# Substitutions in a minibinder for a Listeria grayi GAF domain-containing protein

The target is a GAF domain-containing protein from Listeria grayi.

Target sequence: MVDINRGRRSIILCVNDIQLHLDNLREDIQIDFISIATTRTAFEQVRNIQWYFVSGNTNNLYKNIRLQIGRGLGGIVWRTGRTHEENDIQAKKAKLLTYPIARSEKLTYVYGIPLQKEDQVIGVLLAGNRTNRTLSIEEKQRIDNYVNQLEQLIEVWIKHASDE

Starting binder: SIEDLMLDALSDLADMIIDNPEDDELIDELFDLIDQFADDPEARDAIYEFFRRYPDEPFVRRAKRRFLAR

Folding the sequences together gives this model.
């Protein structure tokens, strides 16, 4: 039985579980980079969307990126609620200028997936490679196996942030 | 346009650096962004406008010196 409402201990366990799931997913599909963008503003218009969780990062620049709904890789997934897939990003000047996470982590291929609760986007899961290797249908299905648990964990994380 | 997108990206980084003046990684990212696009004519126009927009920031003066020495 999951012990809810224990405050700080619950958020620590949630953060550790999110990170463990990202690390496991990255190894499971052998991808270079996995991250989640989300927000800490659960009850009002979504603001301050940031990459709060990463696995396989080569630097800490992700901490400074602020997403705007409808703009850039994460912002497009957040606005549409639909998966988004791109390749050859390093060869596309406009994408490099508008996708700061792909620029800072040197991602060439990306696959972005909305994390949702009750049909509302609460986060974006991004998978990326530094080569042109794309994800197969099987690898995308493996990502789907993690999505439900990540959605639950992110919801808990957001609630704790809202209570601060 | 590439010019508009480049100026936006440079301005976003500059605002981050101003807000986090001790974060050398942000300054390095600014230098890398300028280096990566230094040979694109539209991006160069944005780079010069960026220098004009932030003339008194020490990190911008460093970026300008570095860019002109190319």
């Amino acid at each position: 039985m999951v012990d809810i409402n224990r405050g700080r201990r619950s958020i620590i366990l949630c953060v550790n579980d999110i990170q463990l799931h990202l690390d496991n997913l990255r190894e499971d599909i052998q991808i270079d980079f996995i991250s989640i963008a989300t927000t800490r503003t659960a009850f009002e218009q979504v603001r301050n969307i940031q990459w709060y969780f990463v696995s396989g990062n080569t630097n800490n620049l992700y901490k400074n990126i602020r997403l705007q709904i409808g703009r850039g890789l994460g912002g497009i997934v957040w606005r549409t609620g639909r998966t988004h897939e791109e390749n050859d990003i390093q060869a596309k000047k406009a994408k490099l200028l508008t996708y700061p996470i792909a620029r800072s982590e040197k991602l060439t291929y990306v696959y972005g997936i909305p994390l949702q609760k009750e049909d509302q986007v609460i986060g974006v899961l991004l998978a990326g490679n530094r080569t042109n290797r794309t994800l197969s249908i099987e690898e995308k299905q493996r990502i789907d196996n993690y999505v439900n648990q990540l959605e639950q964990l992110i919801e808990v994380w957001i609630k704790h942030a809202s209570d601060e | 346009s590439i010019e508009d997108l480049m100026l936006d990206a440079l301005s976003d980084l500059a605002d981050m650096i101003i807000d986090n003046p001790e974060d050398d990684e942000l300054i390095d990212e600014l230098f890398d962004l300028i280096d990566q696009f230094a040979d694109d004519p539209e991006a160069r126009d944005a780079i010069y406008e960026f220098f004009r927009r932030y003339p008194d920031e020490p990190f911008v003066r460093r970026a300008k010196r570095r860019f002109l020495a190319r």

All structures and effects described here are computed, and none has been measured.

## 1. I2V and L5W

Relative to the starting design, would I2V with L5W be expected to raise or lower binding?

Prediction: Lower it greatly, most likely.

In the binder's first helix, I2 lies against target K93, A94 and L97, and L5 against A94, L97 and T98. The variant has no reliable placement. Valine may underfill its site, or tryptophan may crowd the target helix.

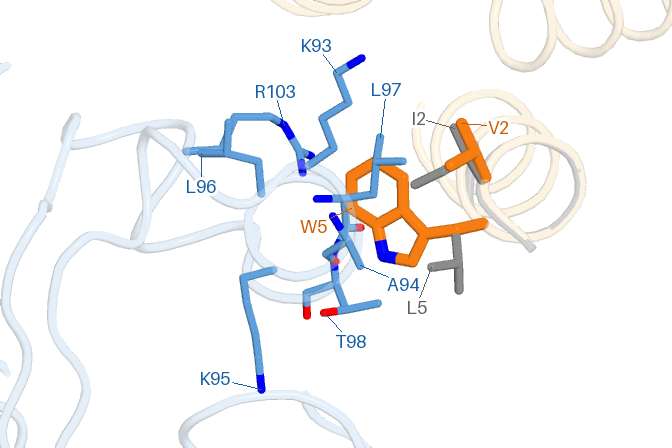
I2V and L5W overlaid on the earlier pose near target K93, A94, L97 and T98, with old side chains gray, new ones orange and target residues blue. In every panel, a dashed line is a polar contact in that particular model; the text counts only contacts that most of the models share.

## 2. L5M

Is L5M predicted to be a gain-of-affinity substitution?

Prediction: No, affinity is about unchanged.

Methionine keeps leucine's contacts with target A94, L97 and T98, as suits a flexible hydrophobic residue of similar size. L5 stays.

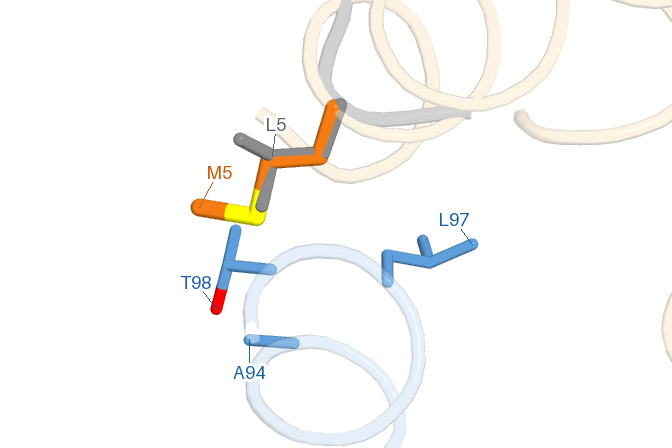
L5M beside target A94, L97 and T98.

## 3. D8G and E29L

Would you expect D8G with E29L to loosen the binder's hold?

Prediction: Yes, it loosens sharply.

D8 only grazes target R71, while E29, in the second helix, meets target L61 and forms a salt bridge with R103. The variant finds no dependable binding position. Leucine cannot make that bridge and glycine may destabilize the first helix, so either could be responsible.

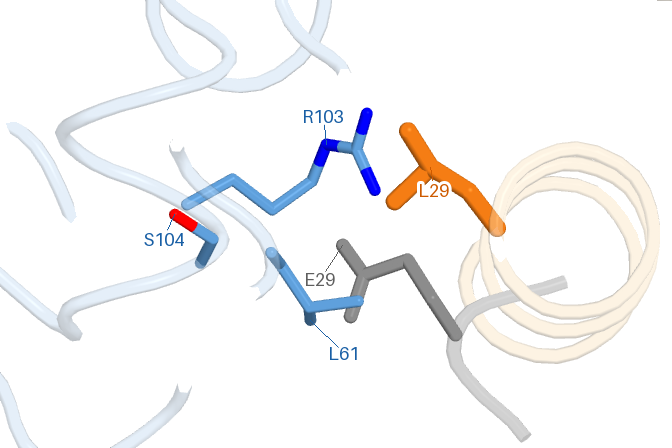
E29L beside target L61, R103 and S104.

## 4. L33Y

How would predicted binding shift if the binder took on L33Y?

Prediction: It would likely weaken a great deal.

L33, in the second helix, rests against target R103. With tyrosine, the complex cannot be modelled with confidence, perhaps because the larger ring does not fit between the proteins.

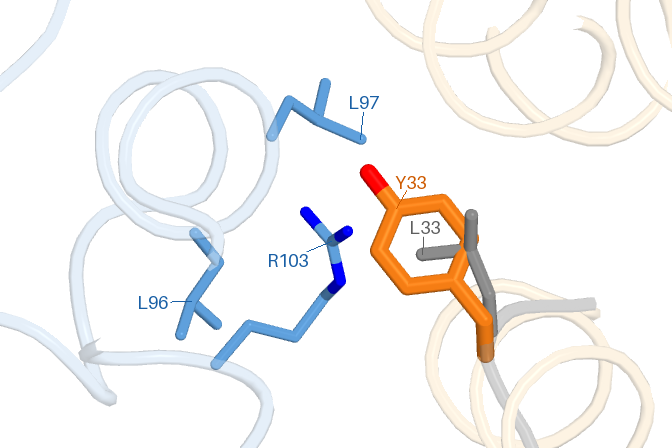
L33Y beside target L96, L97 and R103.

## 5. M16D and E29W

Could M16D with E29W give the binder a tighter modelled hold?

Prediction: Yes, a tighter hold.

M16 leans on target N64, which aspartate only brushes. Tryptophan at 29 gives up the R103 salt bridge but keeps target L61 and adds I65, P100 and S104. Covering this largely nonpolar patch plausibly explains the gain, although neither substitution is tested alone. Both enter the running best.

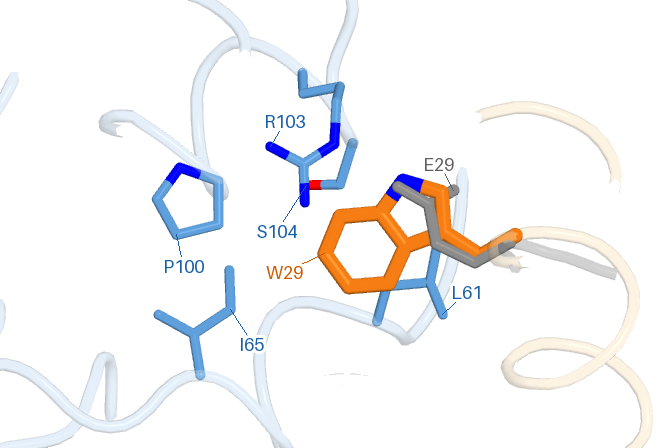
E29W among target L61, I65, P100, R103 and S104.

## 6. L26D

What is the verdict on L26D?

Prediction: Strongly detrimental.

L26, in the second helix, sits against target N64. Aspartate makes no lasting target contact, and the binder docks differently. A short, charged side chain probably cannot supply the packing that helps seat this helix.

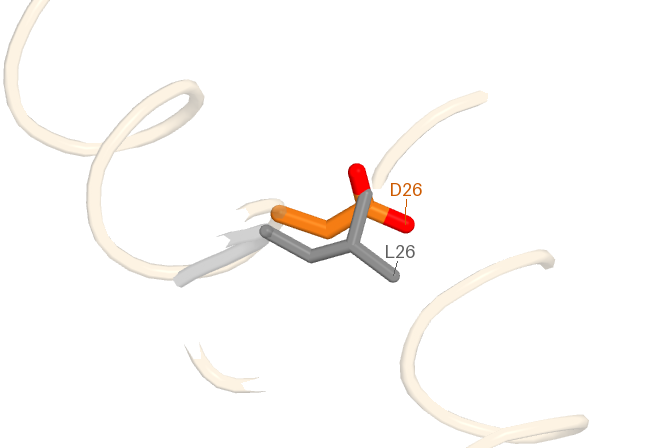
L26D, with the old binder overlaid on the new pose and no target residue close enough to draw.

## 7. L5V and E25K

Relative to the running best, would L5V with E25K be expected to raise or lower binding?

Prediction: Lower it markedly, most likely.

L5 touches target A94, L97 and T98. E25 hydrogen-bonds to the backbone of target N60 and nestles against N60 and L61 in the target. No trustworthy pose emerges for the variant. Valine shortens one contact residue and lysine reverses the other's charge; their effects cannot be separated here.

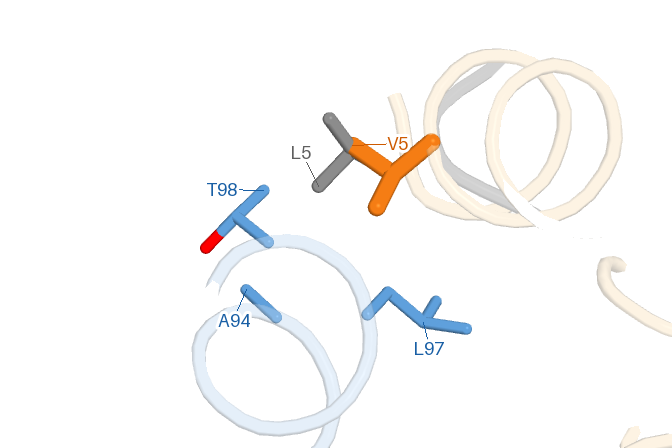
L5V overlaid on the earlier pose near target A94, L97 and T98.

## 8. D35K

Is D35K predicted to be a gain-of-affinity substitution?

Prediction: Yes, affinity improves.

Neither aspartate nor lysine at this second-helix position stays in touch with the target, so contacts do not explain the gain. Lysine might ease charge repulsion within the acidic binder. D35K joins the running best.

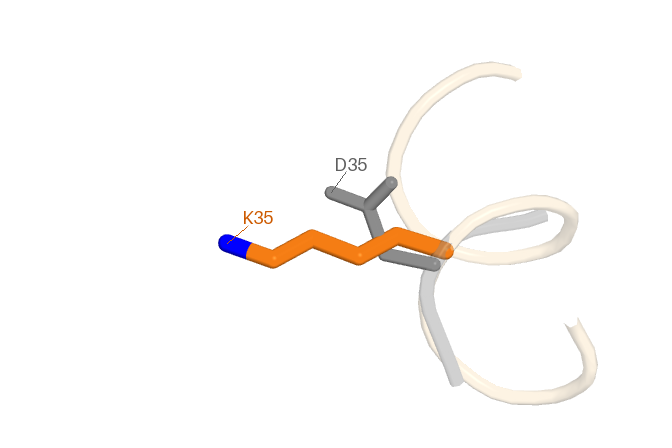
D35K, with no target residue close enough to draw.

## 9. E25D and W29E

Would you expect E25D with W29E to loosen the binder's hold?

Prediction: Yes, it loosens severely.

The variant has no reliable placement. It removes the ring covering target L61, I65, P100 and S104, and shortens the side chain that reaches target N60. The starting design docks with E29, so losing tryptophan is probably not the whole explanation.

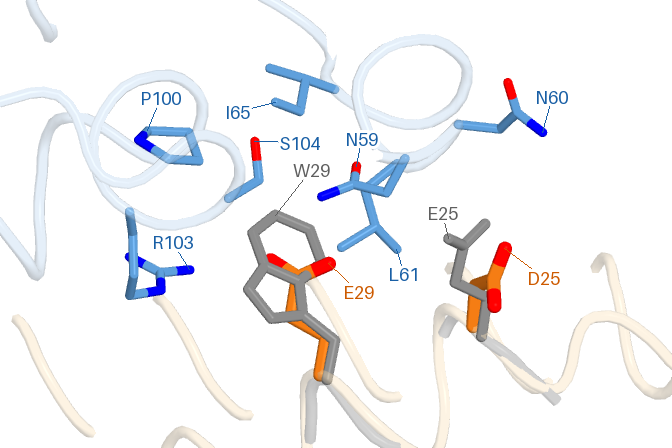
E25D and W29E overlaid on the earlier pose near target N60, L61, I65, P100 and S104.

## 10. L13I and D23N

How would predicted binding shift if the binder took on L13I and D23N?

Prediction: It would probably strengthen.

In the first helix, L13 has no persistent target contact, while isoleucine just reaches target R103. Loop position 23 skims target N64 both before and after losing its charge. These small differences do not explain the gain or show which substitution matters. Both enter the running best.

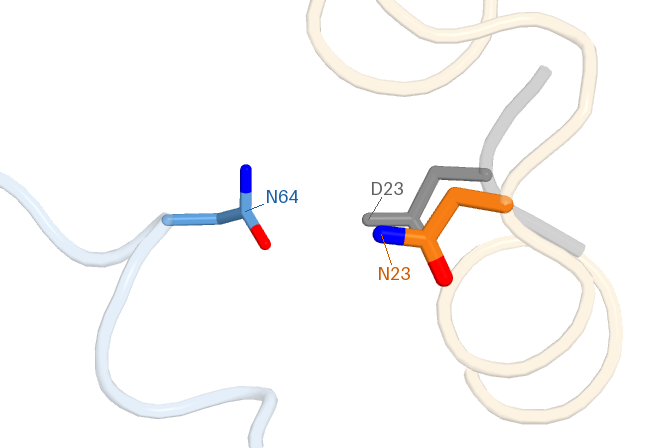
D23N beside target N64.

## 11. E25L

Could E25L give the binder a tighter modelled hold?

Prediction: No, a looser hold.

Leucine loses the hydrogen bond to the target's N60 backbone and only brushes L61. Binder W29 gains contact with target R103, evidently too little to compensate. Position 25 appears to need a hydrogen-bond acceptor more than a hydrophobic group.

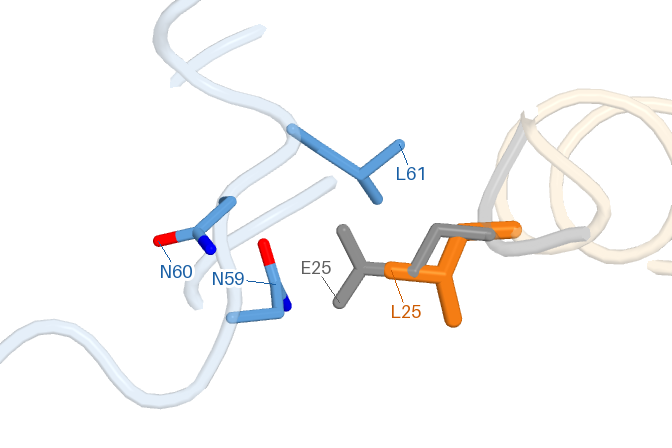
E25L beside target N59, N60 and L61.

## 12. L33A and F37K

What is the verdict on L33A with F37K?

Prediction: Highly detrimental.

L33 now only grazes target L97 and R103, whereas F37, a turn further along, presses against target K93, L96 and L97. The variant's position is uncertain. Lysine would bring positive charge beside two leucines and another lysine, a likely mismatch, though the smaller alanine may also contribute.

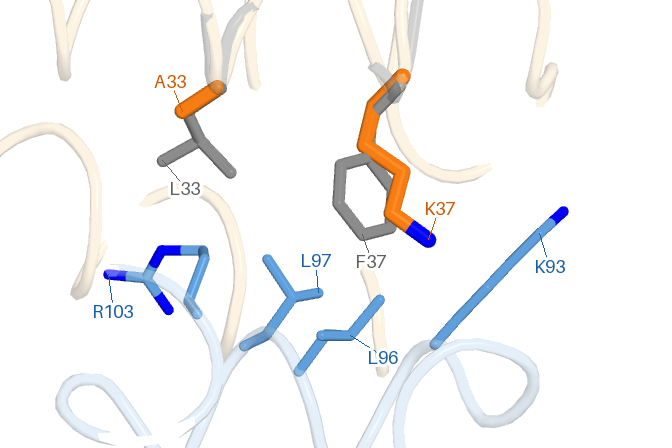
L33A and F37K overlaid on the earlier pose near target K93, L96, L97 and R103.

## 13. Q36R

Relative to the running best, would Q36R be expected to raise or lower binding?

Prediction: Neither; it would likely leave binding about unchanged.

Q36, in the second helix, lightly touches target Q90, L96 and R103. Arginine adds hydrogen bonds to Q90, including its backbone, but these may merely replace bonds to water. Q36 stays.

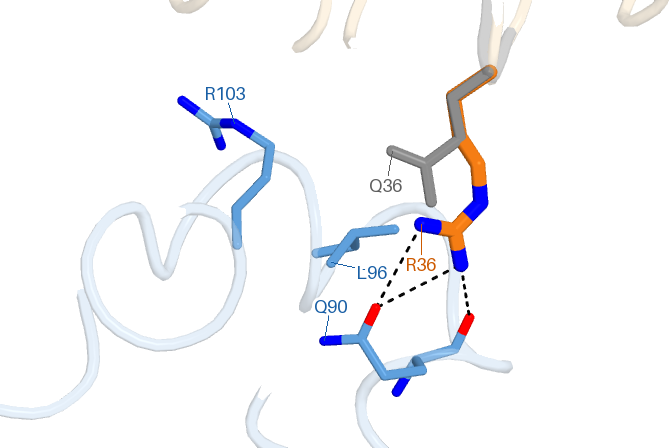
Q36R beside target Q90, L96 and R103.

## 14. D8E

Is D8E predicted to be a gain-of-affinity substitution?

Prediction: No, affinity is essentially unchanged.

The longer glutamate turns a glancing contact with target R71 into a salt bridge. Restraining two flexible side chains and displacing their water may cancel the attraction. D8 stays.

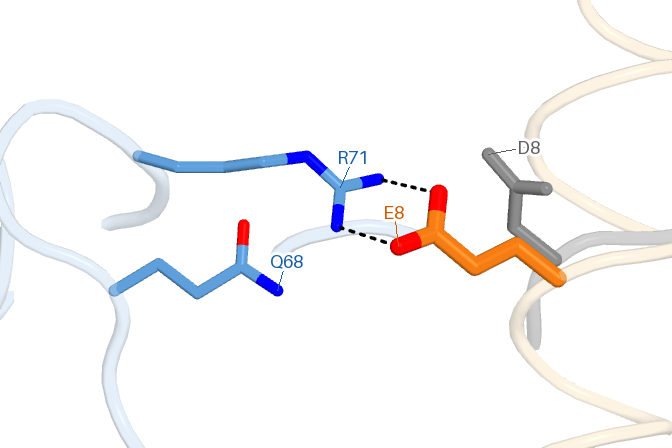
D8E beside target Q68 and R71.

## 15. A9R and D40T

Would you expect A9R with D40T to loosen the binder's hold?

Prediction: Yes, it loosens greatly.

A9, in the first helix, skims target L97 and R103; arginine lies against L97 and hydrogen-bonds to its backbone. Loop residue D40 contacts target K93 through a salt bridge, whereas threonine hardly reaches it. Binder W29 gains target R103, but I2 loses target K93 and L5 loses target A94. Arginine may displace the first helix, the lost bridge may matter, or both.

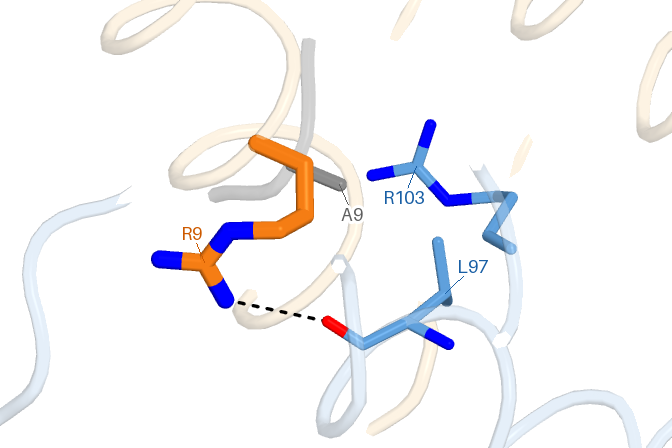
A9R beside target L97 and R103.

## 16. I2L

How would predicted binding shift if the binder took on I2L?

Prediction: It would probably not shift.

Leucine keeps target K93 and L97 but loses A94. An equally large hydrophobic side chain apparently serves about as well. I2 stays.

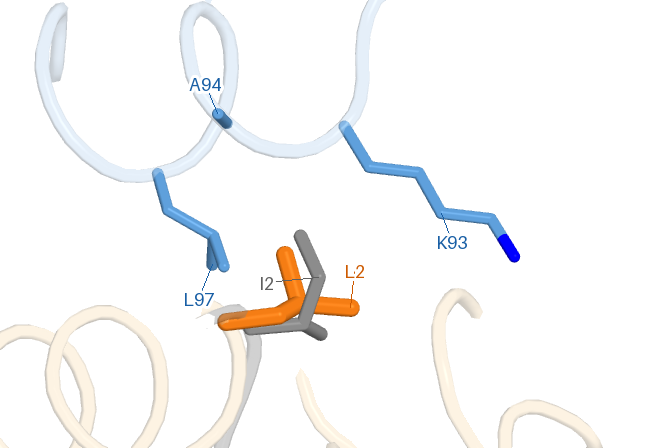
I2L beside target K93, A94 and L97.

## 17. E25K

Could E25K alone give the binder a tighter modelled hold?

Prediction: No, a looser hold.

Like leucine, lysine loses the bond to the target's N60 backbone and makes only marginal contact with L61. Its side chain cannot accept a hydrogen bond, supporting the inference that glutamate's carboxylate matters.

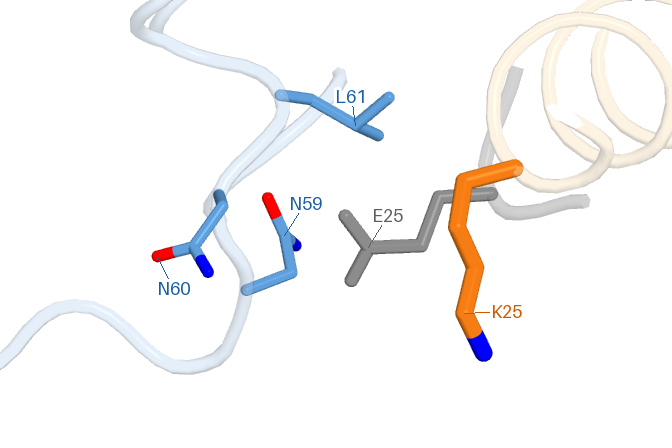
E25K beside target N59, N60 and L61.

## 18. E25G and W29F

What is the verdict on E25G with W29F?

Prediction: Severely detrimental.

Glycine loses target N60 and L61, merely brushing N64. Phenylalanine keeps target L61 and I65 and adds N64, but loses P100 and S104. Elsewhere, binder D12 gains a salt bridge with target R71, and binder Q36 settles against target R103. These seem insufficient to offset the lost hydrogen bond, smaller ring and helix-weakening glycine.

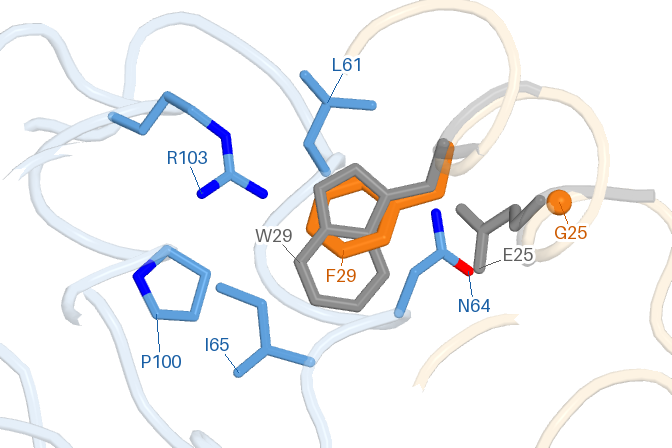
E25G and W29F near target L61, N64, I65, P100 and R103, with the old binder overlaid on the new pose.

## 19. L33G

Relative to the running best, would L33G be expected to raise or lower binding?

Prediction: Lower it, most likely.

Glycine loses leucine's light contacts with target L97 and R103, although binder E25 gains target N59. Glycine may leave a gap or weaken the helix. Since tyrosine also fares poorly, a medium-sized side chain seems to suit this position.

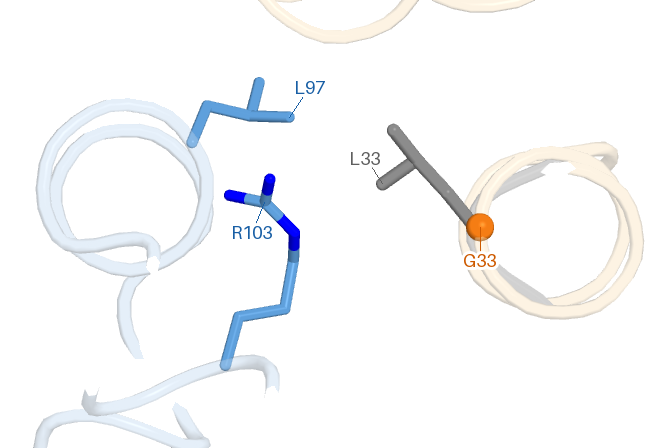
L33G beside target L97 and R103.

## The final design

The best design is variant 10, carrying L13I, M16D, D23N, E29W and D35K. It is predicted to bind far better than the starting design, with a confidently modelled interface.

Final binder: SIEDLMLDALSDIADDIIDNPENDELIDWLFDLIKQFADDPEARDAIYEFFRRYPDEPFVRRAKRRFLAR

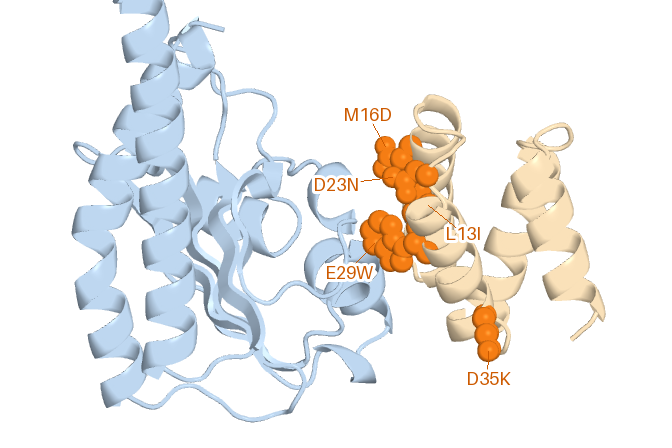
The final complex, with the target pale blue, the binder pale orange and side chains that differ from the start as orange spheres.

## What this target wants from a binder

The predictions favor hydrophobic side chains at binder positions 2, 5, 6 and 37, surrounding target L97 and its neighbors. Isoleucine or leucine serves at 2, and leucine or methionine at 5. M6 and F37 remain, with D40 pairing with target K93, though none of these three is tested alone.

At the other end of the site, they favor glutamate at binder position 25 for the target's N60 backbone, leucine at 26 against target L61 and N64, and tryptophan at 29 across target L61, I65, P100 and S104. Leucine is preferred at binder position 33, and lysine helps at 35 without steady contact.

They disfavor leucine or lysine at 25, aspartate at 26, and tyrosine or glycine at 33. Paired substitutions also caution against large size changes at 5, smaller residues in place of W29, arginine at 9 and lysine at 37. Extra polar bonds to target R71 or Q90 bring no clear predicted benefit.